The target is a DinB-like domain-containing protein from Cytophagales.

Target sequence: MPKPMTESLSRRRLLTSGTLATAGLLGWPADLSADRLVPHGLTEPDEAALLRHEVMVVREMAKSAYDFLWQIMTGIDEKEADWKPNPESNSTRWMVEHLCWFEQWAADTIENKGRYLTDKKPGKLSEPSLTALKARFDADFDRLDQLSAKLTPEQLNREITFVGRFPTTIRNMLRIHVSHLSGHLYQIRYVRGTYSRVFHTNKAIFDPW

Starting minibinder sequence: RSIFDLFNEDDDDDDPEFRRFLRDMKPEYEEFKPLIKAAKERGDPRAARLLVERFEQFVISAYIDRNYS

Predicted starting complex, target first:
Amino acid sequence: MPKPMTESLSRRRLLTSGTLATAGLLGWPADLSADRLVPHGLTEPDEAALLRHEVMVVREMAKSAYDFLWQIMTGIDEKEADWKPNPESNSTRWMVEHLCWFEQWAADTIENKGRYLTDKKPGKLSEPSLTALKARFDADFDRLDQLSAKLTPEQLNREITFVGRFPTTIRNMLRIHVSHLSGHLYQIRYVRGTYSRVFHTNKAIFDPW
Amino acid sequence: RSIFDLFNEDDDDDDPEFRRFLRDMKPEYEEFKPLIKAAKERGDPRAARLLVERFEQFVISAYIDRNYS
């Protein structure tokens, strides 16, 4: 009853072929078969692995910003959500709607393989309440996150025309999502903190900031 | 197609508000363009790509904040 003894060499052969694909050298080792004329490429970690890691970091940053946003939204009511520090400023409700729109557009872009959806215009979201708006936000955030988790390196580098105007990549759209969410998050924190100081409400939440 | 091509294409687009937006962003275009060219000339395609992506982020964020709710 013989036992096979072949496992160790096949692993070494596959690993070496990626780094030294020159014709002269590859003709000498008895158990090597590889590209003999064209180098396969990178001497650094696989770019695909680096892209997958970048997306994981971006998703973690987006989730952290999401959690912080909804912590900052604690205790808000419908009246405060419409308050503006001056007539030229955006309300907290507007900023949350604006972020929700971005989530929807980004998710739609991924789902439609980067194609511009000419019949899907961004428009004002008109949810009847903050509770409904949060439910919409959460659904769109989760949808975008789940779609992002499935992106391949090839899809991440896919060129798109974002919002029908701007050449970019899906990868860079996801980076914009993080920076955009974080920017409006801190604008919302400022507006709510100002409301709290002007109307003497929610001081336990905002005064130490 | 590059986001930089938008700043160099002719004006047969019938959207005067979009053309005005691009005009407003022209100073940023002029700032980034030589940096990207220099990165390419020194053989640093990763730096060039990152600069292009930063310019894209700058322009796109400005646009969506002005034009979408």

All structures and binding changes described here are a computational model's predictions, not experimental observations.

The first variant carries p.Tyr68Trp and is predicted to be probably indistinguishable from the running best, here the starting design. Near the binder's C-terminus, Tyr68 lies against the target's Trp101 and Pro122 and makes a backbone hydrogen bond to His98. Tryptophan loses that bond but extends to the target's Phe102, Trp105 and Val163. The gain and loss may cancel, and the swap is set aside.

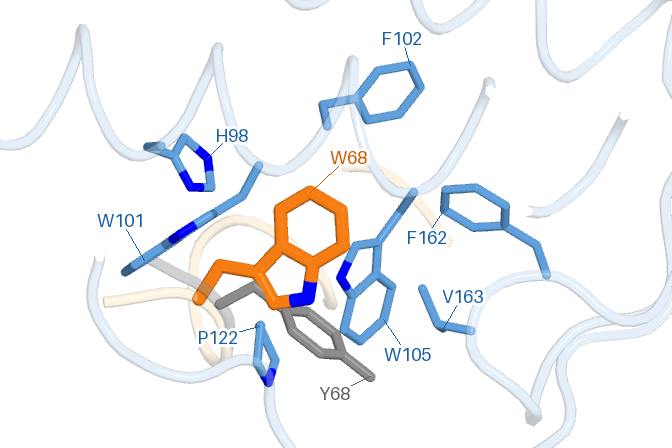
The p.Tyr68Trp swap near target Trp101, Trp105 and Pro122, with the old side chain gray, the new one orange and target residues blue. Each close-up shows one of several predicted models, with close polar atoms joined by dashes; the discussion ignores those that don't recur across predictions.

Owing to p.Ile64Phe, the modelled complex weakens. Ile64, in the binder's third helix, nestles among the target's Trp101, Phe102 and His180, whereas phenylalanine meets Phe162 and Val163 instead. The binder moves, and its Asp65 loses a hydrogen bond to target His98. The rigid ring seems a poor fit for the space, so isoleucine stays.

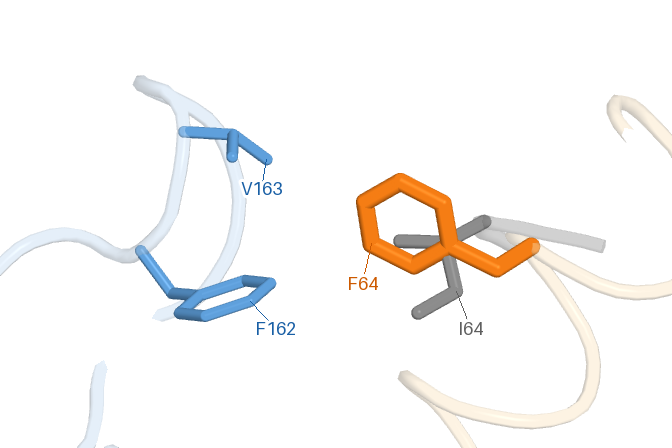
The p.Ile64Phe swap beside target Phe162 and Val163.

It seems from the prediction that the variant combining p.Glu53Asp, p.Gln57Glu and p.Tyr68Trp binds the target more strongly than the running best. In the third helix, the shorter Asp53 keeps a salt bridge to target Arg171 but trades the one to Arg175 for a backbone hydrogen bond. Glu57 takes over the bridge to Arg175 and hydrogen-bonds to target Ser179, where glutamine bonded to Asn172. Trp68 adds the target's Trp105 and Val163 to the tyrosine's contacts.

Giving each arginine its own acidic partner may help, though this variant cannot apportion the credit. All three swaps pass into the new running best.

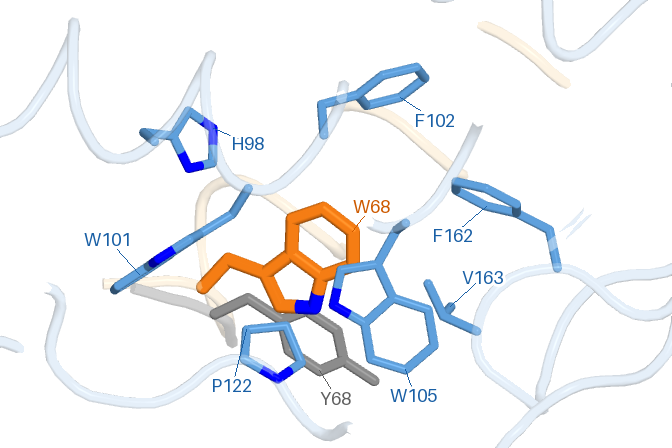
The p.Tyr68Trp swap among target His98, Trp101, Trp105, Pro122 and Val163.

Assuming this updated binder acquires p.Ile64Phe, the complex is expected to be less stable. The ring again abandons the target's Phe102 and His180 for Phe162 and Val163. Binder Asp65 now loses hydrogen bonds to both His98 and His180 of the target, suggesting that bulk at position 64 unseats its polar neighbor. The swap is dropped.

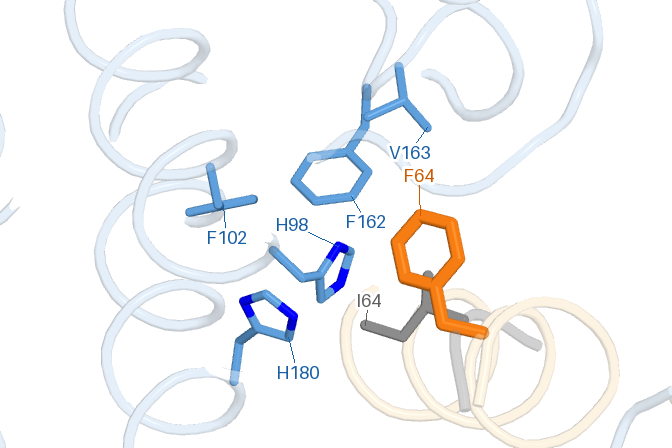
The p.Ile64Phe swap with target His98, Phe102, Phe162, Val163 and His180.

Predicted affinity following p.Glu57Gln, with the running best as reference, decreases. Glutamine still touches target Ile176 and hydrogen-bonds to Ser179, but it cannot form a salt bridge with Arg175. Binder Asp53 picks up that arginine, apparently without making good the loss. Because the two side chains are nearly the same size, this lone reversal points to the value of a negative charge at position 57. Glutamate is retained.

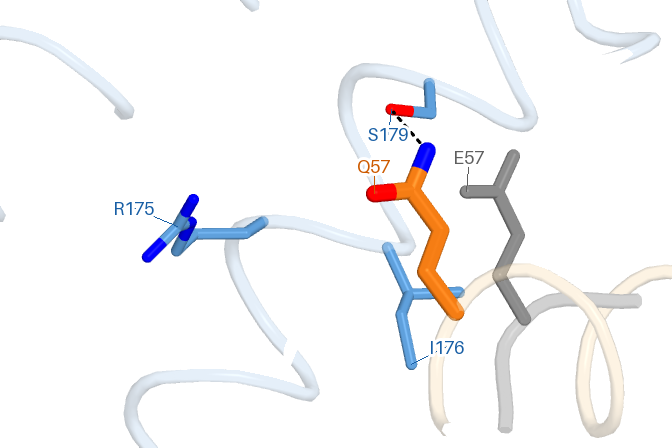
The p.Glu57Gln swap facing target Arg175, Ile176 and Ser179.

The model flags p.Phe32Glu as probably far looser than the running best. Phe32, in the binder's second helix, has no lasting contact with the target. With glutamate there, the binder repositions and the new side chain meets target Leu20. Binder Ile3 leaves target Pro167, and binder Asp53 loses its bridge to Arg171. Phenylalanine may support the binder's own fold in a way that a charged residue cannot, and it is kept.

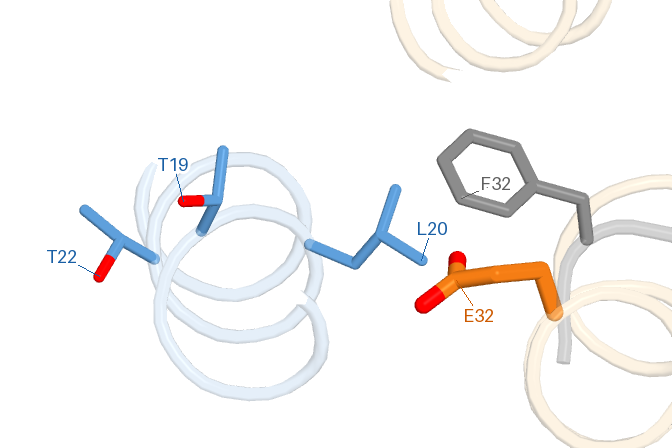
The p.Phe32Glu swap near target Thr19, Leu20 and Thr22.

Owing to p.Phe18Tyr, p.Ile64Val and p.Arg66Tyr together, the complex is predicted to stay about as stable as before. In the second helix, Tyr18 preserves the phenylalanine's contacts with target Arg165 and Phe166. Val64 keeps target His180 and exchanges Phe102 for His98, Pro122 and Phe162, while neither residue at binder position 66 engages the target steadily.

Elsewhere, binder Asp13 gains a salt bridge to target Arg165, and binder Asp65 loses its bond to target His180. A smaller branched residue appears tolerable at position 64, at least in this company. The running best is unchanged.

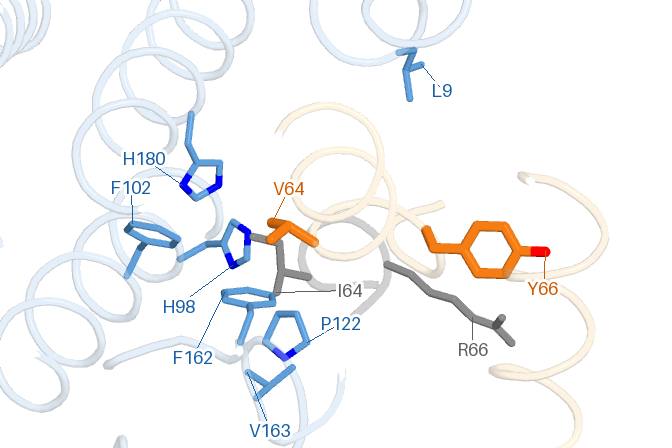
The p.Ile64Val and p.Arg66Tyr swaps, with target residues including His98, Pro122, Phe162 and His180.

It seems that the p.Arg1Met variant binds the modelled target about as strongly as the running best. Either side chain rests against target Pro167 from the binder's N-terminus. That contact probably needs only a stretch of nonpolar atoms, which both provide. Arginine remains.

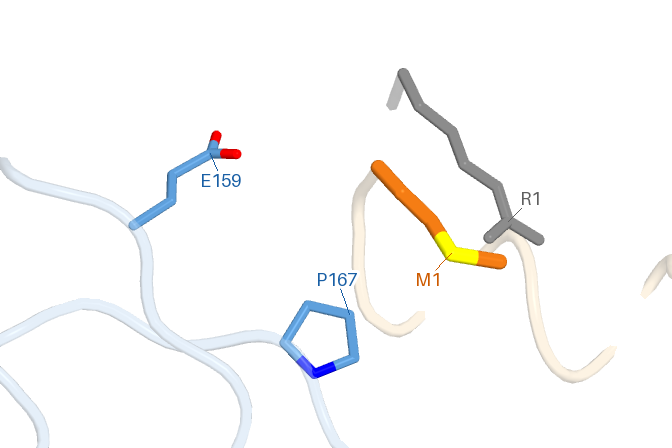
The p.Arg1Met swap beside target Glu159 and Pro167.

Assuming the binder acquires p.Arg46Asn, p.Glu56Ser and p.Trp68Tyr, the computed complex will be less stable. Early in the third helix, Arg46 only grazes target Leu50, and asparagine makes no lasting contact. Glu56 hydrogen-bonds to target Thr168 and Asn172, but the short serine makes neither bond. Tyr68 keeps the target's His98, Trp105 and Pro122 while letting go of Trp101 and Val163.

Tyrosine and tryptophan performed alike at position 68 earlier, so the loss of Glu56 is a plausible cause, though it is not tested alone. None of these swaps is kept.

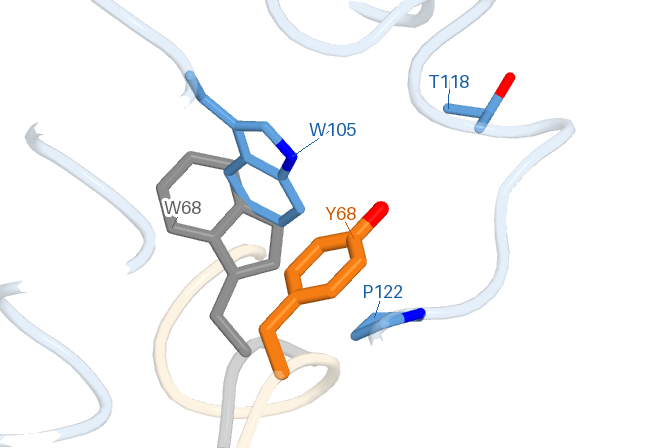
The p.Trp68Tyr swap near target Trp105, Thr118 and Pro122.

Computed affinity following p.Ser69Ala is maintained at about the level of the running best. The binder's terminal serine leans on target Trp94, while alanine only brushes Trp94 and Asn90. The hydroxyl seems to contribute little at this edge of the interface. The running best stands.

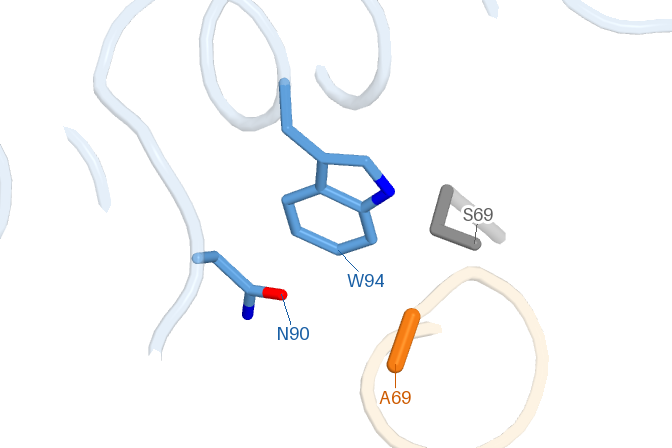
The p.Ser69Ala swap next to target Asn90 and Trp94.

The prediction flags p.Arg49Gln as probably indistinguishable from the running best. Arg49, in the third helix, forms a salt bridge with target Glu47 but also lies against the like-charged Arg171. Glutamine has no bridge and only skims Arg171. Removing an attraction and a repulsion together may leave little net change, and the swap is not adopted.

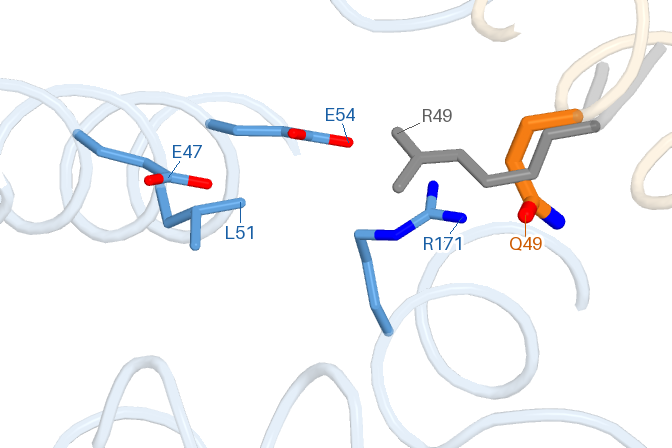
The p.Arg49Gln swap among target Glu47, Leu51, Glu54 and Arg171.

Owing to p.Ser61Ile, the predicted complex strengthens. Ser61, in the third helix, scarcely reaches target Ile176, whereas isoleucine fits against Ile176, Ser179 and His180. Its neighbors also settle in, binder Glu57 against target Ser179 and binder Ile64 against target His98. The larger nonpolar side chain probably fills space that serine leaves open. This variant becomes the running best.

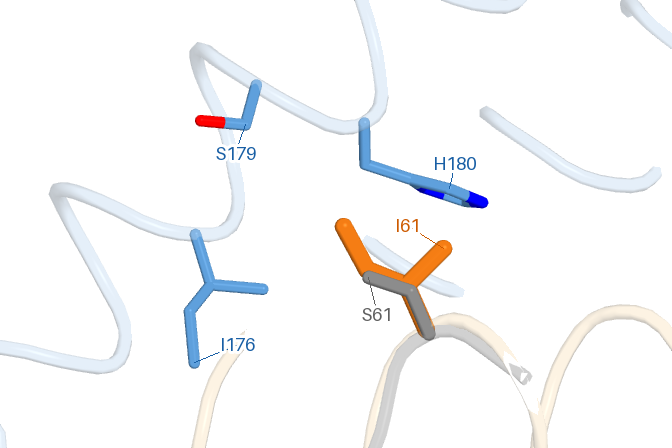
The p.Ser61Ile swap against target Ile176, Ser179 and His180.

It seems from the model that the variant with p.Ile36Val, p.Pro45Thr and p.Ile64Phe binds less strongly than the running best. Binder positions 36 and 45, in the second and third helices, have no steady target contact before or after. Phe64 leaves the target's His98, Phe102 and His180 for Phe162, Val163 and Phe166, and binder Ile61 comes away from target Ile176 and His180. Binder Arg49 gains salt bridges to target Glu47 and Glu54, apparently too little to compensate. The three swaps are discarded.

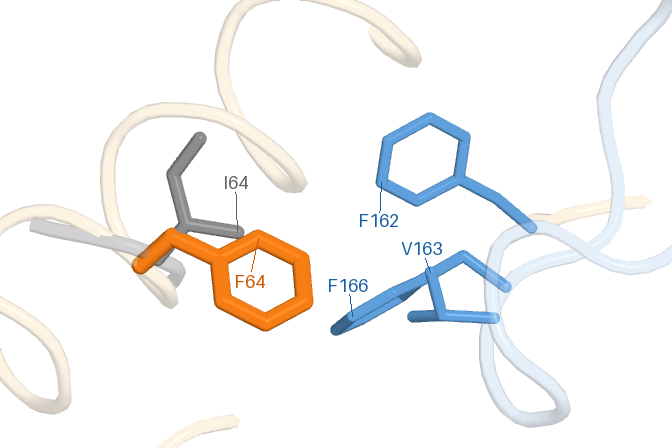
The p.Ile64Phe swap beside target Phe162, Val163 and Phe166.

Assuming the binder acquires p.Ile64Phe alone, the complex is predicted to be far less stable. The ring again moves to the target's Phe162 and Val163, and binder Ile61 again loses Ile176 and His180. Phenylalanine is thus enough to disrupt this patch, perhaps by displacing the helix that carries both positions. The contacts do not clearly explain why the drop is steeper without the two accompanying swaps. Ile64 stays.

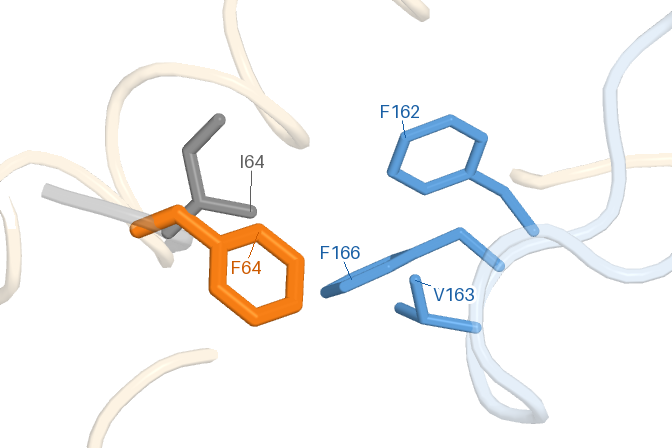
The p.Ile64Phe swap with target Phe162, Val163 and Phe166.

Modelled affinity following p.Asp53Glu, p.Phe58Ile and p.Ile61Met decreases relative to the running best. Glu53 bridges to both Arg171 and Arg175 of the target but lacks the aspartate's backbone hydrogen bond to Arg175. Binder position 58 stays clear of the target, and Met61 touches the same residues as isoleucine. Binder Arg1 loses a backbone hydrogen bond to target Glu159, and binder Glu57 fits less closely against target Ser179.

These modest changes single out no cause, and an extra salt bridge evidently does not guarantee a gain. The running best is kept.

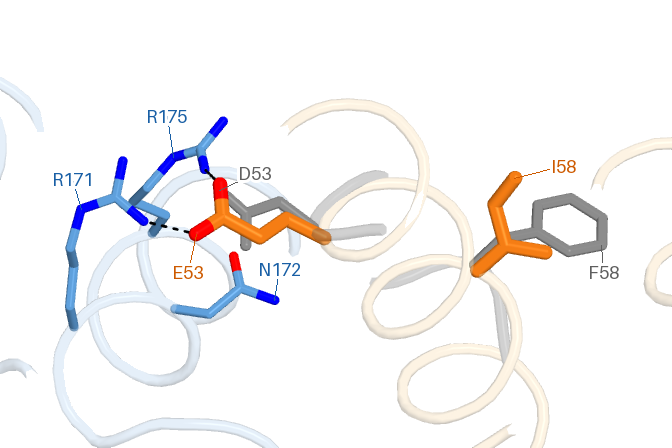
The p.Asp53Glu and p.Phe58Ile swaps, with target Arg171, Asn172 and Arg175.

The model flags the combination of p.Ile3Leu, p.Ile60Tyr and p.Asn67Asp as probably far looser than the running best. In the first helix, Leu3 keeps target Phe166 but loses Pro167. Tyr60 retains the isoleucine's contacts with the target's Phe162, Phe166 and Thr168, adding Ile176 and a hydrogen bond to the Pro167 backbone. Binder position 67 only grazes target Lys121 either way.

The binder shifts, however, and its Arg1, Leu6 and Asp53 lose contacts with the target's Glu159, Pro167 and Asn172, respectively. The bulky tyrosine may crowd the middle of the interface, but its effect is not isolated. These swaps are not carried forward.

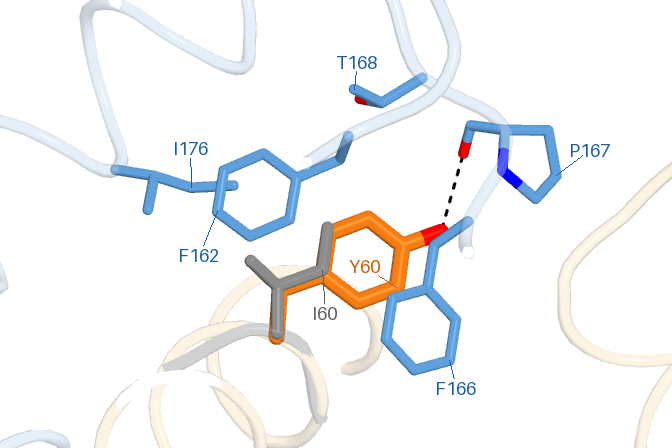
The p.Ile60Tyr swap among target Phe162, Phe166, Pro167, Thr168 and Ile176.

The best design overall carries p.Glu53Asp, p.Gln57Glu, p.Ser61Ile and p.Tyr68Trp. It is predicted to bind far better than the starting design, and its interface is modelled with confidence.

Final sequence: RSIFDLFNEDDDDDDPEFRRFLRDMKPEYEEFKPLIKAAKERGDPRAARLLVDRFEEFVIIAYIDRNWS

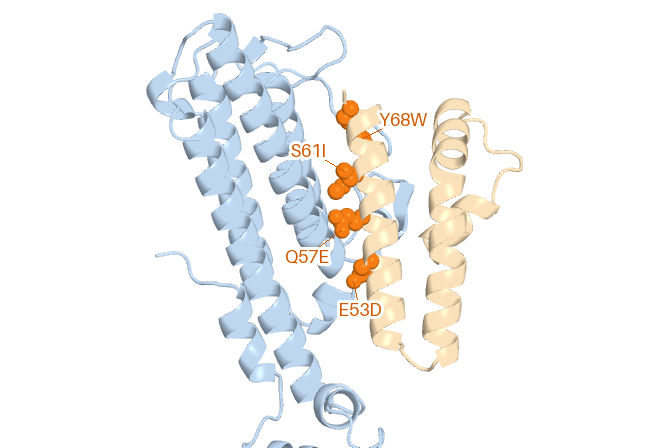
The final complex, with the target pale blue, the binder pale orange and the side chains that differ from the start shown as orange spheres.

Against this target, the predictions favor a binder whose third helix presents acidic residues followed by closely fitting nonpolar ones. Binder Asp53 and Glu57 pair with target Arg171 and Arg175, with the clearest evidence for the charge at position 57. Binder Glu56 reaches target Thr168 and Asn172, and binder Asp65 bonds to the target's His98, His180 and His184. Between these polar anchors, isoleucines suit binder positions 60, 61 and 64, with Ile61 covering the target's Ile176, Ser179 and His180.

Around the target's Phe166, the favored design keeps a nonpolar cluster of binder Ile3, Leu6, Phe18, Phe21, Val59, Ile60 and Tyr63, while binder Asp15 pairs with target Arg165. Binder positions 1, 49 and 69 tolerate the swaps tried, and either tyrosine or tryptophan can serve at 68.

The predictions disfavor phenylalanine at binder position 64, neutral glutamine at 57 and glutamate in place of Phe32, even though Phe32 lies outside the interface. Shortening Glu56 or enlarging Ile60 also warrants caution, although those swaps appear only in combinations.